Designing a minibinder against a Sphingorhabdus DUF11 domain-containing protein

Target sequence: MISKIKYILASAAVFAAMTSAHAASVELNSKIFVEKTTYLPNGTKRTTLEAPKTILPGDNLVFVVNYKNIEAKAANNIIITNPLPNAVNFVETHDGTEIVSVDGGRMWGKLSSLTVRKPDGTYRPALAGDVTHLRWKLNKSIGAGAGGKLIFRGSVK

Starting binder, 77 residues: MDENILEILISKLFAFLLNYGLKLAQEKGEPFEIEKSIKVKNGKRVTYKSTLKIGDKTITFEIKNISLEKYKELAEK

Here is the predicted structure of the unmutated complex.
Amino acid sequence: MISKIKYILASAAVFAAMTSAHAASVELNSKIFVEKTTYLPNGTKRTTLEAPKTILPGDNLVFVVNYKNIEAKAANNIIITNPLPNAVNFVETHDGTEIVSVDGGRMWGKLSSLTVRKPDGTYRPALAGDVTHLRWKLNKSIGAGAGGKLIFRGSVK
Amino acid sequence: MDENILEILISKLFAFLLNYGLKLAQEKGEPFEIEKSIKVKNGKRVTYKSTLKIGDKTITFEIKNISLEKYKELAEK
């Protein structure tokens, strides 16, 4: 009697383990806009997002990364890494939730905590122009079919 | 540290296409549109597509259903 109960419990545990592995499924879509500033007749500043057309050095680009959980279950522990194009200097993110790299993706941290080695062997604080990569660690649970936006600005070199 | 971390690397190929579009916009005043999609299924299978539209021309790069390991290798080079 007692020995058979022990085997029944072990069998249930094996069955549950066979069904529990689940990996996340995520879709990213990215678009890029040019931020144009104009002045109305009353002197009020107006900023619009437009498709890229005439682009000048110093123009701001707005990068919109949409992400979506395409599974029927919640997704956790998603990390999104975005290398910057050579033609673009990092300016800022919308909400400052990112960490960055200034050395090609080797070391990561808040920009304010990073340094850059100068040719003379000394160090200076890292600046936005040194950023090579952005990274977002999405530590919250992302429900089935749910998503969000990651938005950052860059300037054209 | 729990093992279900999914890192999604946006490909350097997208950065290359964007640099090309920016160059044409600066040099020739040609408008462009650029898009990218990355789909990761079950943390294992990746489909990548990027599209650059310049005037009436479209440049598309697509990689269908490769392993995440292979995608990361390609995306970093």

The target is a DUF11 domain-containing protein from Sphingorhabdus, possibly just one domain of it, and the site consists mostly of strands and their adjoining loops. The binder's first strand, around Leu6 to Leu9, pairs backbone to backbone with target Asn77, Ile79 and Thr81. Its second strand, starting around Phe32, pairs with target Pro52, Ser30, Leu28 and Val26. The binder helix between them lies over a hydrophobic patch formed by target Ile32, Ile55, Leu61, Phe63 and Pro85.

All structures and binding outcomes here are computer predictions, with nothing measured. Each variant is built on the best design so far, called the baseline, and compared with it. Replacements are always in the binder.

1. Phe14→Ile/Ile34→Val comes out far behind in the prediction. In the baseline, Phe14 on the helix and Ile34 on the second strand converge on target Ile32. Both replacements are smaller, and the variant cannot be placed on the target with confidence. Shrinking both may leave this hydrophobic junction underfilled, though neither can be blamed individually.

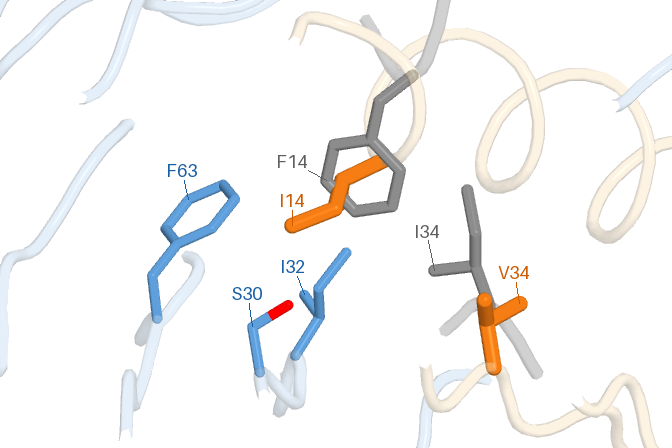
Phe14→Ile/Ile34→Val near target Ser30, Ile32 and Phe63, with old side chains in gray, new ones in orange and target residues in blue. The close-ups each come from a single predicted structure, whose polar contacts are dashed; the text goes by what most predictions agree on, which may be fewer bonds.

2. Val40→Ala/Lys41→Leu is predicted to be very harmful. Binder Val40 pairs its backbone with target Val26, while binder Lys41 only grazes target Ala24 and Ser25. No reliable binding arrangement emerges for the variant. Alanine can make the same backbone bonds but favors strands less than valine does, so a loosened strand end is one possible cause.

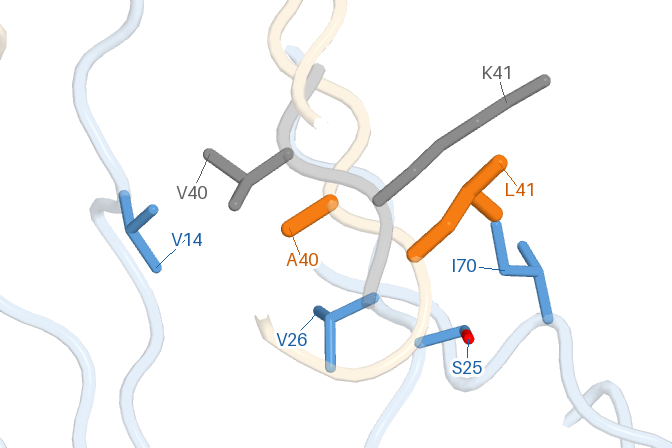
Val40→Ala/Lys41→Leu with target Val14, Ser25, Val26 and Ile70.

3. With Leu22→Tyr/Val40→Ile, the prediction falls far behind the baseline. Binder Leu22 rests against target Ile55 and Leu61, whereas tyrosine only skims the target's Lys53 to Ile55 loop. Binder Ile40 keeps the pairing with target Val26, but the binder shifts, and its Leu6 loses contact with target Ala24, Ile78 and Ile79. The larger, polar-tipped ring may fit the patch poorly, although the two replacements are not separated.

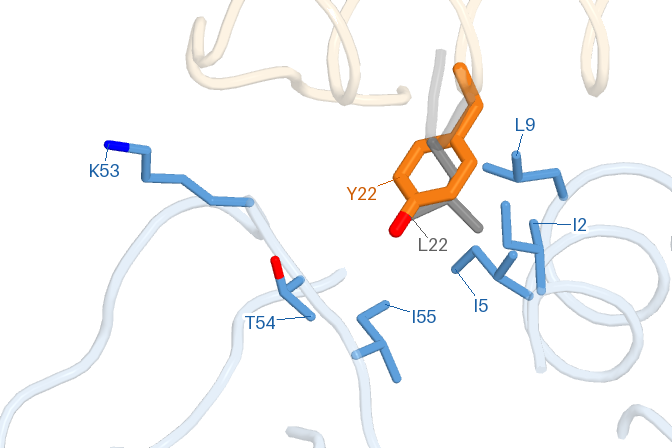
Leu22→Tyr near target Lys53, Thr54 and Ile55, with the old binder overlaid on the new pose.

4. Ile8→Phe/Lys36→Arg is predicted to be harmful. On the first strand, Phe8 still reaches target Val26 and Leu28. On the second, Arg36 keeps the hydrogen bonding to target Ser30 but loses lysine's packing there. The binder also moves, separating its Leu6 from target Ile78 and its Ile38 from target Leu28. Extra bulk may preserve local contacts at the neighbors' expense.

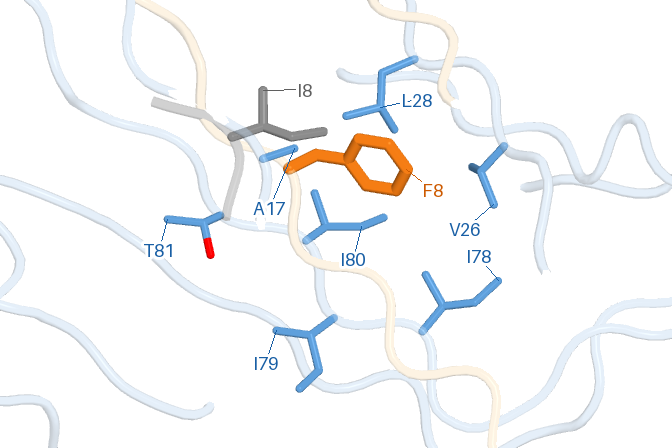
Ile8→Phe among target Val26, Leu28 and Ile78 to Thr81.

5. Glu7→Asp/Leu22→Lys comes out behind in the prediction. Binder Glu7 lies against target Ile79, hydrogen-bonds to Thr81 and forms a salt bridge with Arg135. In the shifted complex, aspartate makes no lasting contact, which suggests that the charge needs glutamate's reach. Binder Lys22 still touches target Ile55 but loses Leu61 and brings a charge to a nonpolar surface. Either change could account for the setback.

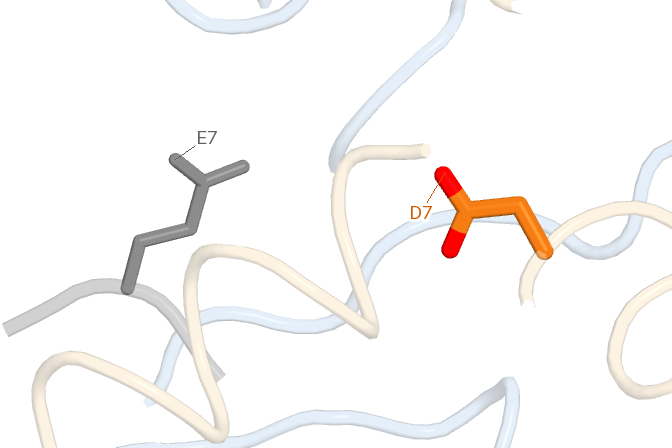
Glu7→Asp, with the old binder overlaid on the new pose and no target residue near enough to draw.

6. The prediction for Glu7→Ile/Phe32→Trp puts it far behind. Isoleucine suits a strand but cannot reproduce glutamate's polar bonds to target Thr81 and Arg135. Tryptophan puts a larger ring where binder Phe32 meets target Pro52 and Ile55. The variant has no dependable placement, so lost polar bonding and crowding both remain conjectures.

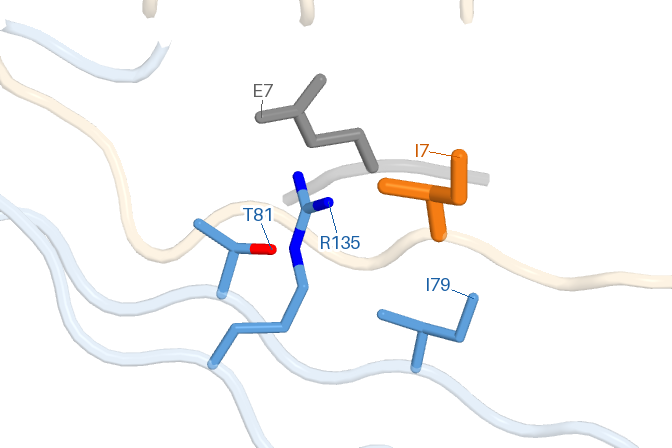
Glu7→Ile beside target Ile79, Thr81 and Arg135.

7. Gln26→Ser/Asn42→Val is predicted to be very harmful. Binder Gln26, on the helix, only brushes the target around Ile55 and Val156. Binder Asn42, in the loop after the second strand, makes backbone hydrogen bonds with target Ala24 and Ser25. The variant does not dock convincingly. Asparagine adopts turn shapes that branched valine resists, so the loop may be disturbed, though the serine could contribute too.

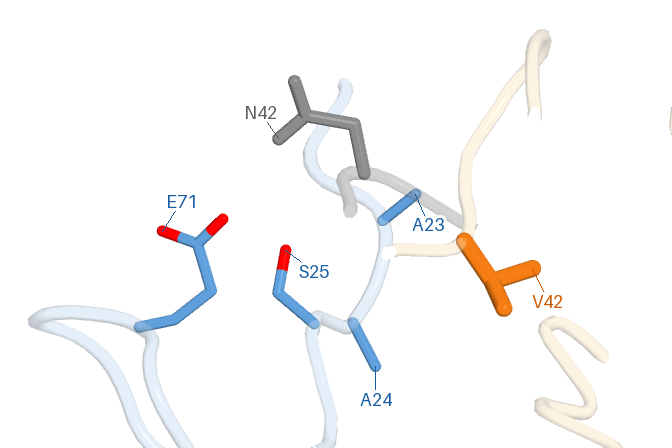
Asn42→Val near target Ala23, Ala24, Ser25 and Glu71, with the variant overlaid on the earlier design's pose.

8. Ala25→Arg/Asn42→Asp comes out far behind in the prediction. Arginine extends the helix's contact from target Ile55 to Lys53 and Thr54. Binder Asp42 keeps a backbone bond to target Ser25 but places a negative charge near target Glu71. The binder shifts, with its Leu6 leaving target Ile78 and its Leu22 leaving target Leu61. Charge repulsion is a plausible contributor, and the arginine's own effect is unknown.

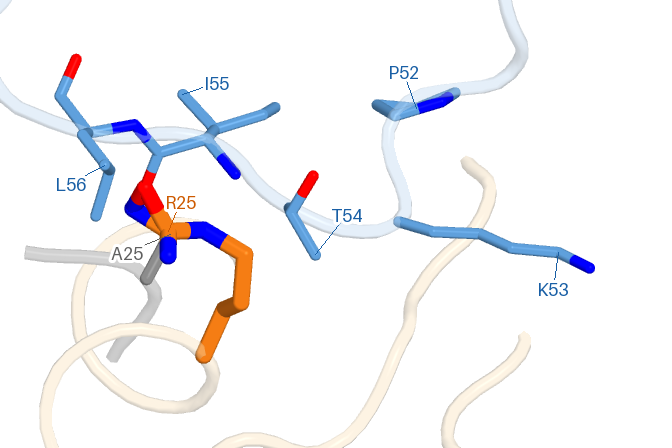
Ala25→Arg against the target stretch from Pro52 to Leu56.

9. Lys36→Ser/Ser37→Tyr comes out ahead in the prediction. Binder Ser37 hardly reaches the target, whereas tyrosine lies along target Glu27 and hydrogen-bonds to it. Binder Ser36 gives up lysine's side-chain contacts with target Ser30, keeps the backbone pairing and adds a backbone hydrogen bond with target Asn29. Binder Glu35 also engages that asparagine, although binder Ile38 loses its packing against target Leu28. Better coverage of this polar face probably explains the gain, and both replacements enter the baseline.

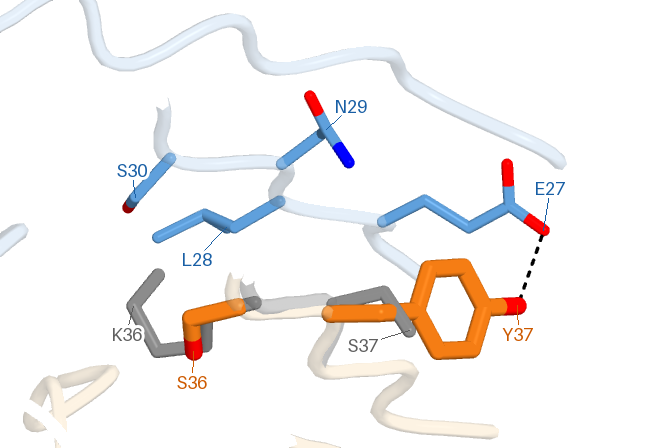
Lys36→Ser/Ser37→Tyr along target Glu27, Leu28, Asn29 and Ser30.

10. Leu6→Trp/Lys41→Ala is predicted to be harmful. Tryptophan retains leucine's contacts with target Ala24 and Ile78 and adds Val26. However, the backbone pairing with target Asn77 disappears, and binder Ile5 comes off target Ile79. Binder position 41 is marginal before and after, so a reasonable guess is that the large ring pries up the start of the first strand.

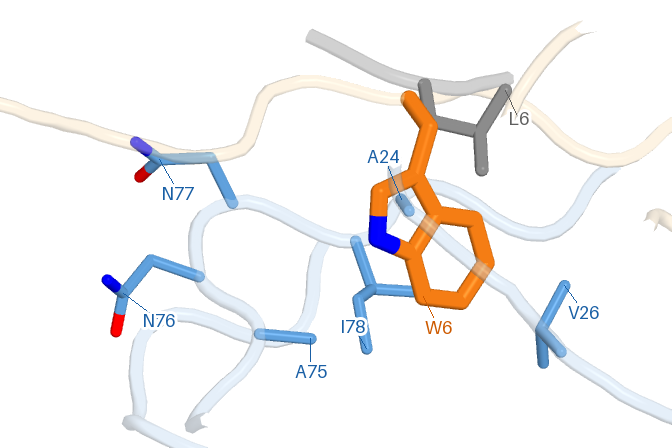
Leu6→Trp near target Ala24, Val26, Asn77 and Ile78.

11. Leu9→Lys/Tyr37→Phe comes out about level in the prediction, and the baseline stays. Lysine largely gives up leucine's contacts with target Thr81 and Pro83. Phenylalanine still lies against target Glu27 but has no hydroxyl to bond with it. Unless the effects cancel, neither that hydrogen bond nor the packing of binder Leu9 seems essential.

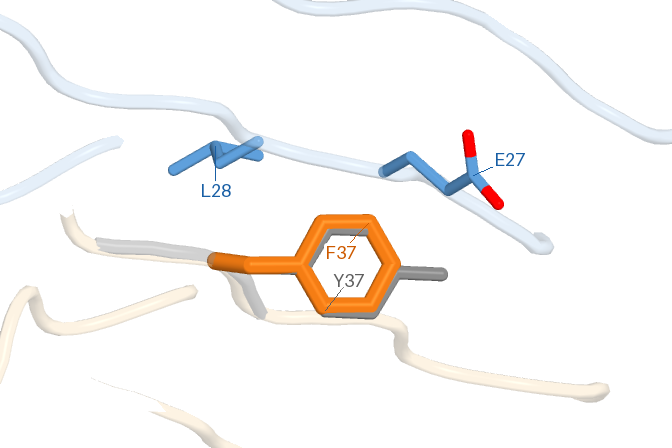
Tyr37→Phe beside target Glu27 and Leu28.

12. Phe32→Met/Ile34→Val is predicted to be harmless, with no gain to carry forward. Methionine keeps contact with target Ile55 while losing the packing and backbone bond at target Pro52, and valine still reaches target Ile32. The same valine appears in variant 1, so suspicion there moves toward Phe14→Ile or the combination, bearing in mind that the baseline has since changed.

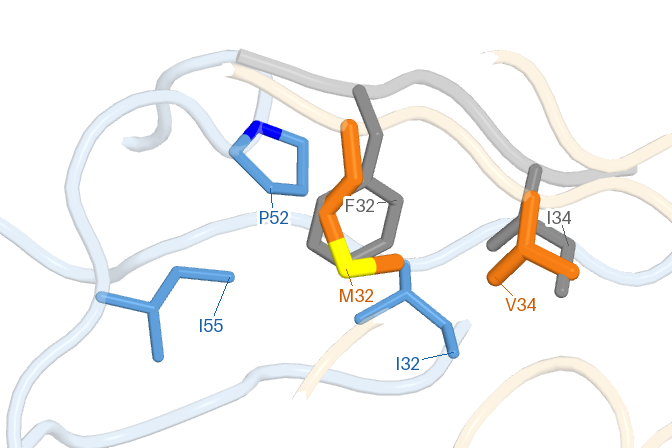
Phe32→Met/Ile34→Val with target Ile32, Pro52 and Ile55.

13. On its own, Leu18→Gln comes out far behind in the prediction. Leucine projects from the helix among target Ile32, Phe63 and Pro85. Glutamine still touches target Ile32 and Pro85 but loses Phe63, and the binder shifts, drawing its Phe14 away from target Ile32. The likely cost is burying a polar amide among side chains that cannot replace its hydrogen bonds to water.

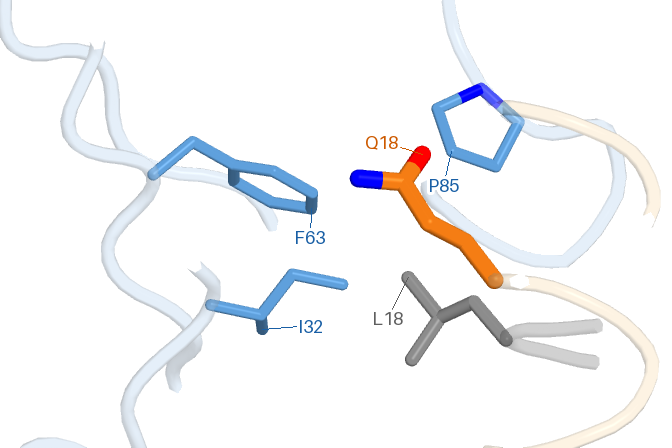
Leu18→Gln among target Ile32, Phe63 and Pro85.

14. Asn4→Asp leaves the prediction essentially unchanged and is not kept. This loop residue precedes the binder's first strand and only grazes target His22, Asn76 and Asn77. Aspartate remains just as peripheral, which probably explains why the added charge matters so little.

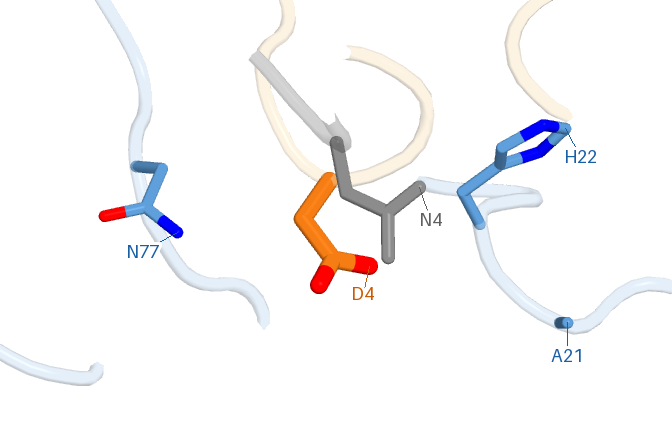
Asn4→Asp near target Ala21, His22 and Asn77.

15. Lys39→Arg/Lys41→Trp is predicted to be harmless but no help, so the baseline stands. Arginine keeps lysine's contacts with target Glu27 and Ile70 and adds a salt bridge to that glutamate. Tryptophan settles against target Ile70, which binder Lys41 only brushes. Both look like gains, and the contacts do not explain the flat result.

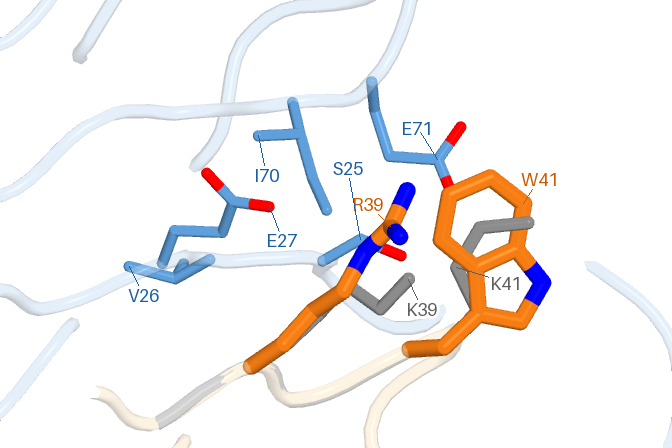
Lys39→Arg/Lys41→Trp near target Ser25, Glu27, Ile70 and Glu71.

16. Pro31→Asn comes out roughly even in the prediction and is not adopted. Either residue, in the loop leading into the second strand, rests against target Lys53. A backbone hydrogen bond also appears far away, between binder Asn4 and target Asn77. The loop apparently does not depend on proline's rigidity.

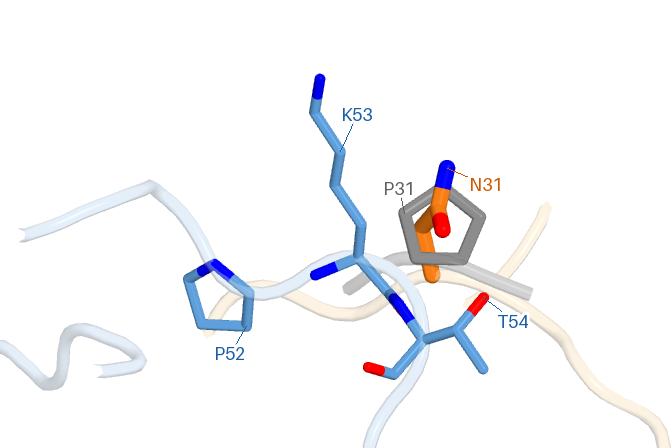
Pro31→Asn beside target Pro52, Lys53 and Thr54.

17. Ser11→Pro is predicted to be helpful and joins the baseline. Serine, in the link between the first strand and the helix, has no persistent target contact, and proline only skims target Pro83. Elsewhere, binder Ile38 regains its packing against target Leu28 and binder Gln26 meets target Ile55, while binder Leu9 leaves target Pro83. The benefit is probably indirect: proline restricts the backbone and may hold strand and helix in a suitable arrangement.

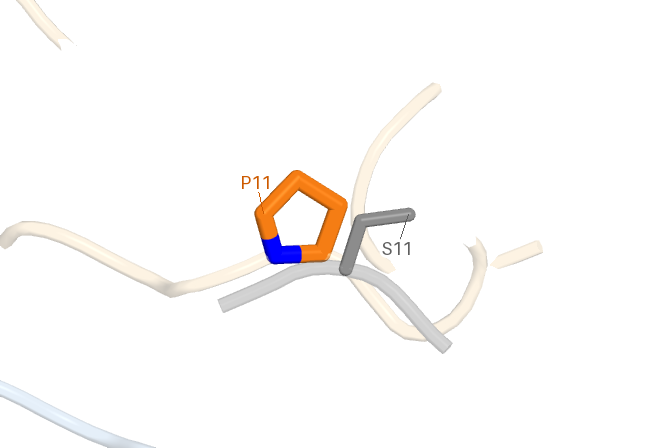
Ser11→Pro, with no target residue near enough to draw.

18. With Asn4→Gln, the prediction stays about level and the baseline is retained. The longer amide brushes target Ala23 as well as His22, Asn76 and Asn77, without forming a firm contact. Together with the aspartate variant, this suggests a tolerant position at the rim of the site.

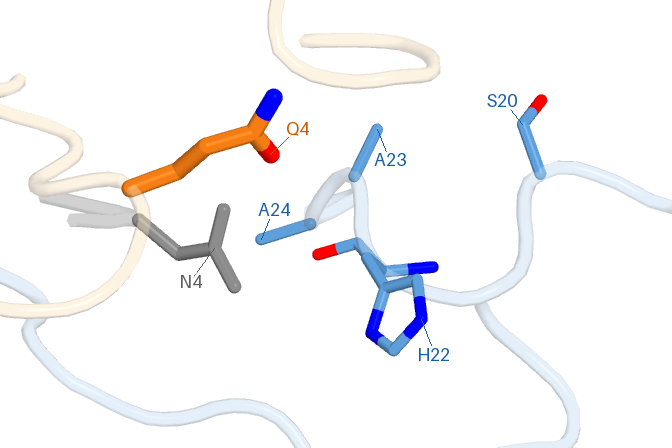
Asn4→Gln near target Ser20, His22, Ala23 and Ala24.

19. Leu18→Ile/Ala25→Leu comes out ahead in the prediction, and both replacements are kept. Where alanine touches only target Ile55, leucine spans Pro52, Lys53, Thr54 and Ile55. Nearby contacts rearrange: binder Leu22 trades target Ile55 for Val156, and binder Phe32 reaches target Ile32 as binder Phe14 leaves it. Binder Ile18 holds target Ile32 and Pro85 but loses Phe63, just as glutamine does, so polarity is the likelier problem in variant 13. Broader nonpolar coverage of the target loop may drive the gain, but neither replacement is tested alone.

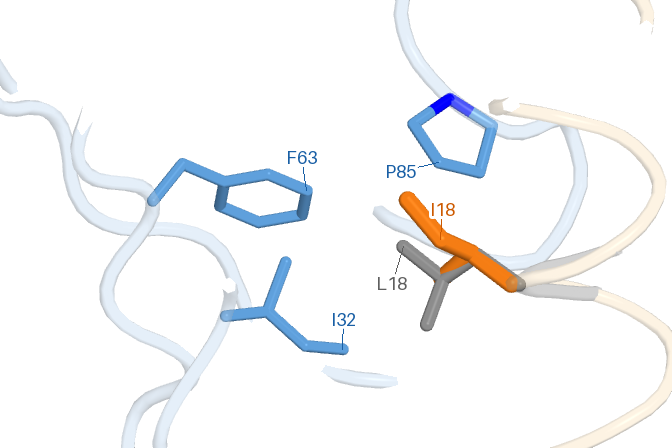
Leu18→Ile with target Ile32, Phe63 and Pro85.

The best design overall carries Ser11→Pro/Leu18→Ile/Ala25→Leu/Lys36→Ser/Ser37→Tyr. It comes out far ahead of the start in the prediction, and its interface is modelled with confidence.

Final sequence: MDENILEILIPKLFAFLINYGLKLLQEKGEPFEIESYIKVKNGKRVTYKSTLKIGDKTITFEIKNISLEKYKELAEK

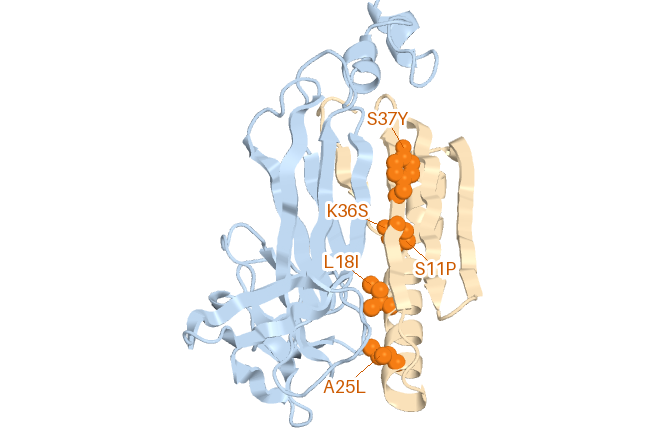
The whole final complex, with the target in pale blue, the binder in pale orange and side chains that differ from the start as orange spheres.

Against this target, the predictions favor two binder strands paired with the target's backbone and a helix covering the hydrophobic patch. On the first strand, they favor moderately sized aliphatic side chains at binder Leu6 and Ile8, with Glu7 reaching target Thr81 and Arg135. Proline at binder position 11 suits the link into the helix. Along the helix, the favored set is Phe14 and aliphatic residues at 18, 22 and 25, with position 18 giving the clearest evidence that a nonpolar side chain is needed.

On the second strand, the predictions favor hydrophobic residues at binder 32 and 34, and serine at 36 together with an aromatic ring at 37 over target Glu27. Binder Ile38, Val40 and the Asn42 loop continue the backbone bonding. Binder positions 4, 9, 31, 39 and 41 appear to tolerate some change, though added contacts at 39 and 41 bring no predicted gain.

Above all, the predictions argue against a polar residue at binder 18. On the weaker evidence of paired replacements, they also disfavor large rings at 6, 8 and 22, a charge at 22, shrinking 14 and 34 together, replacing Glu7 or Val40, and a branched or acidic residue at 42.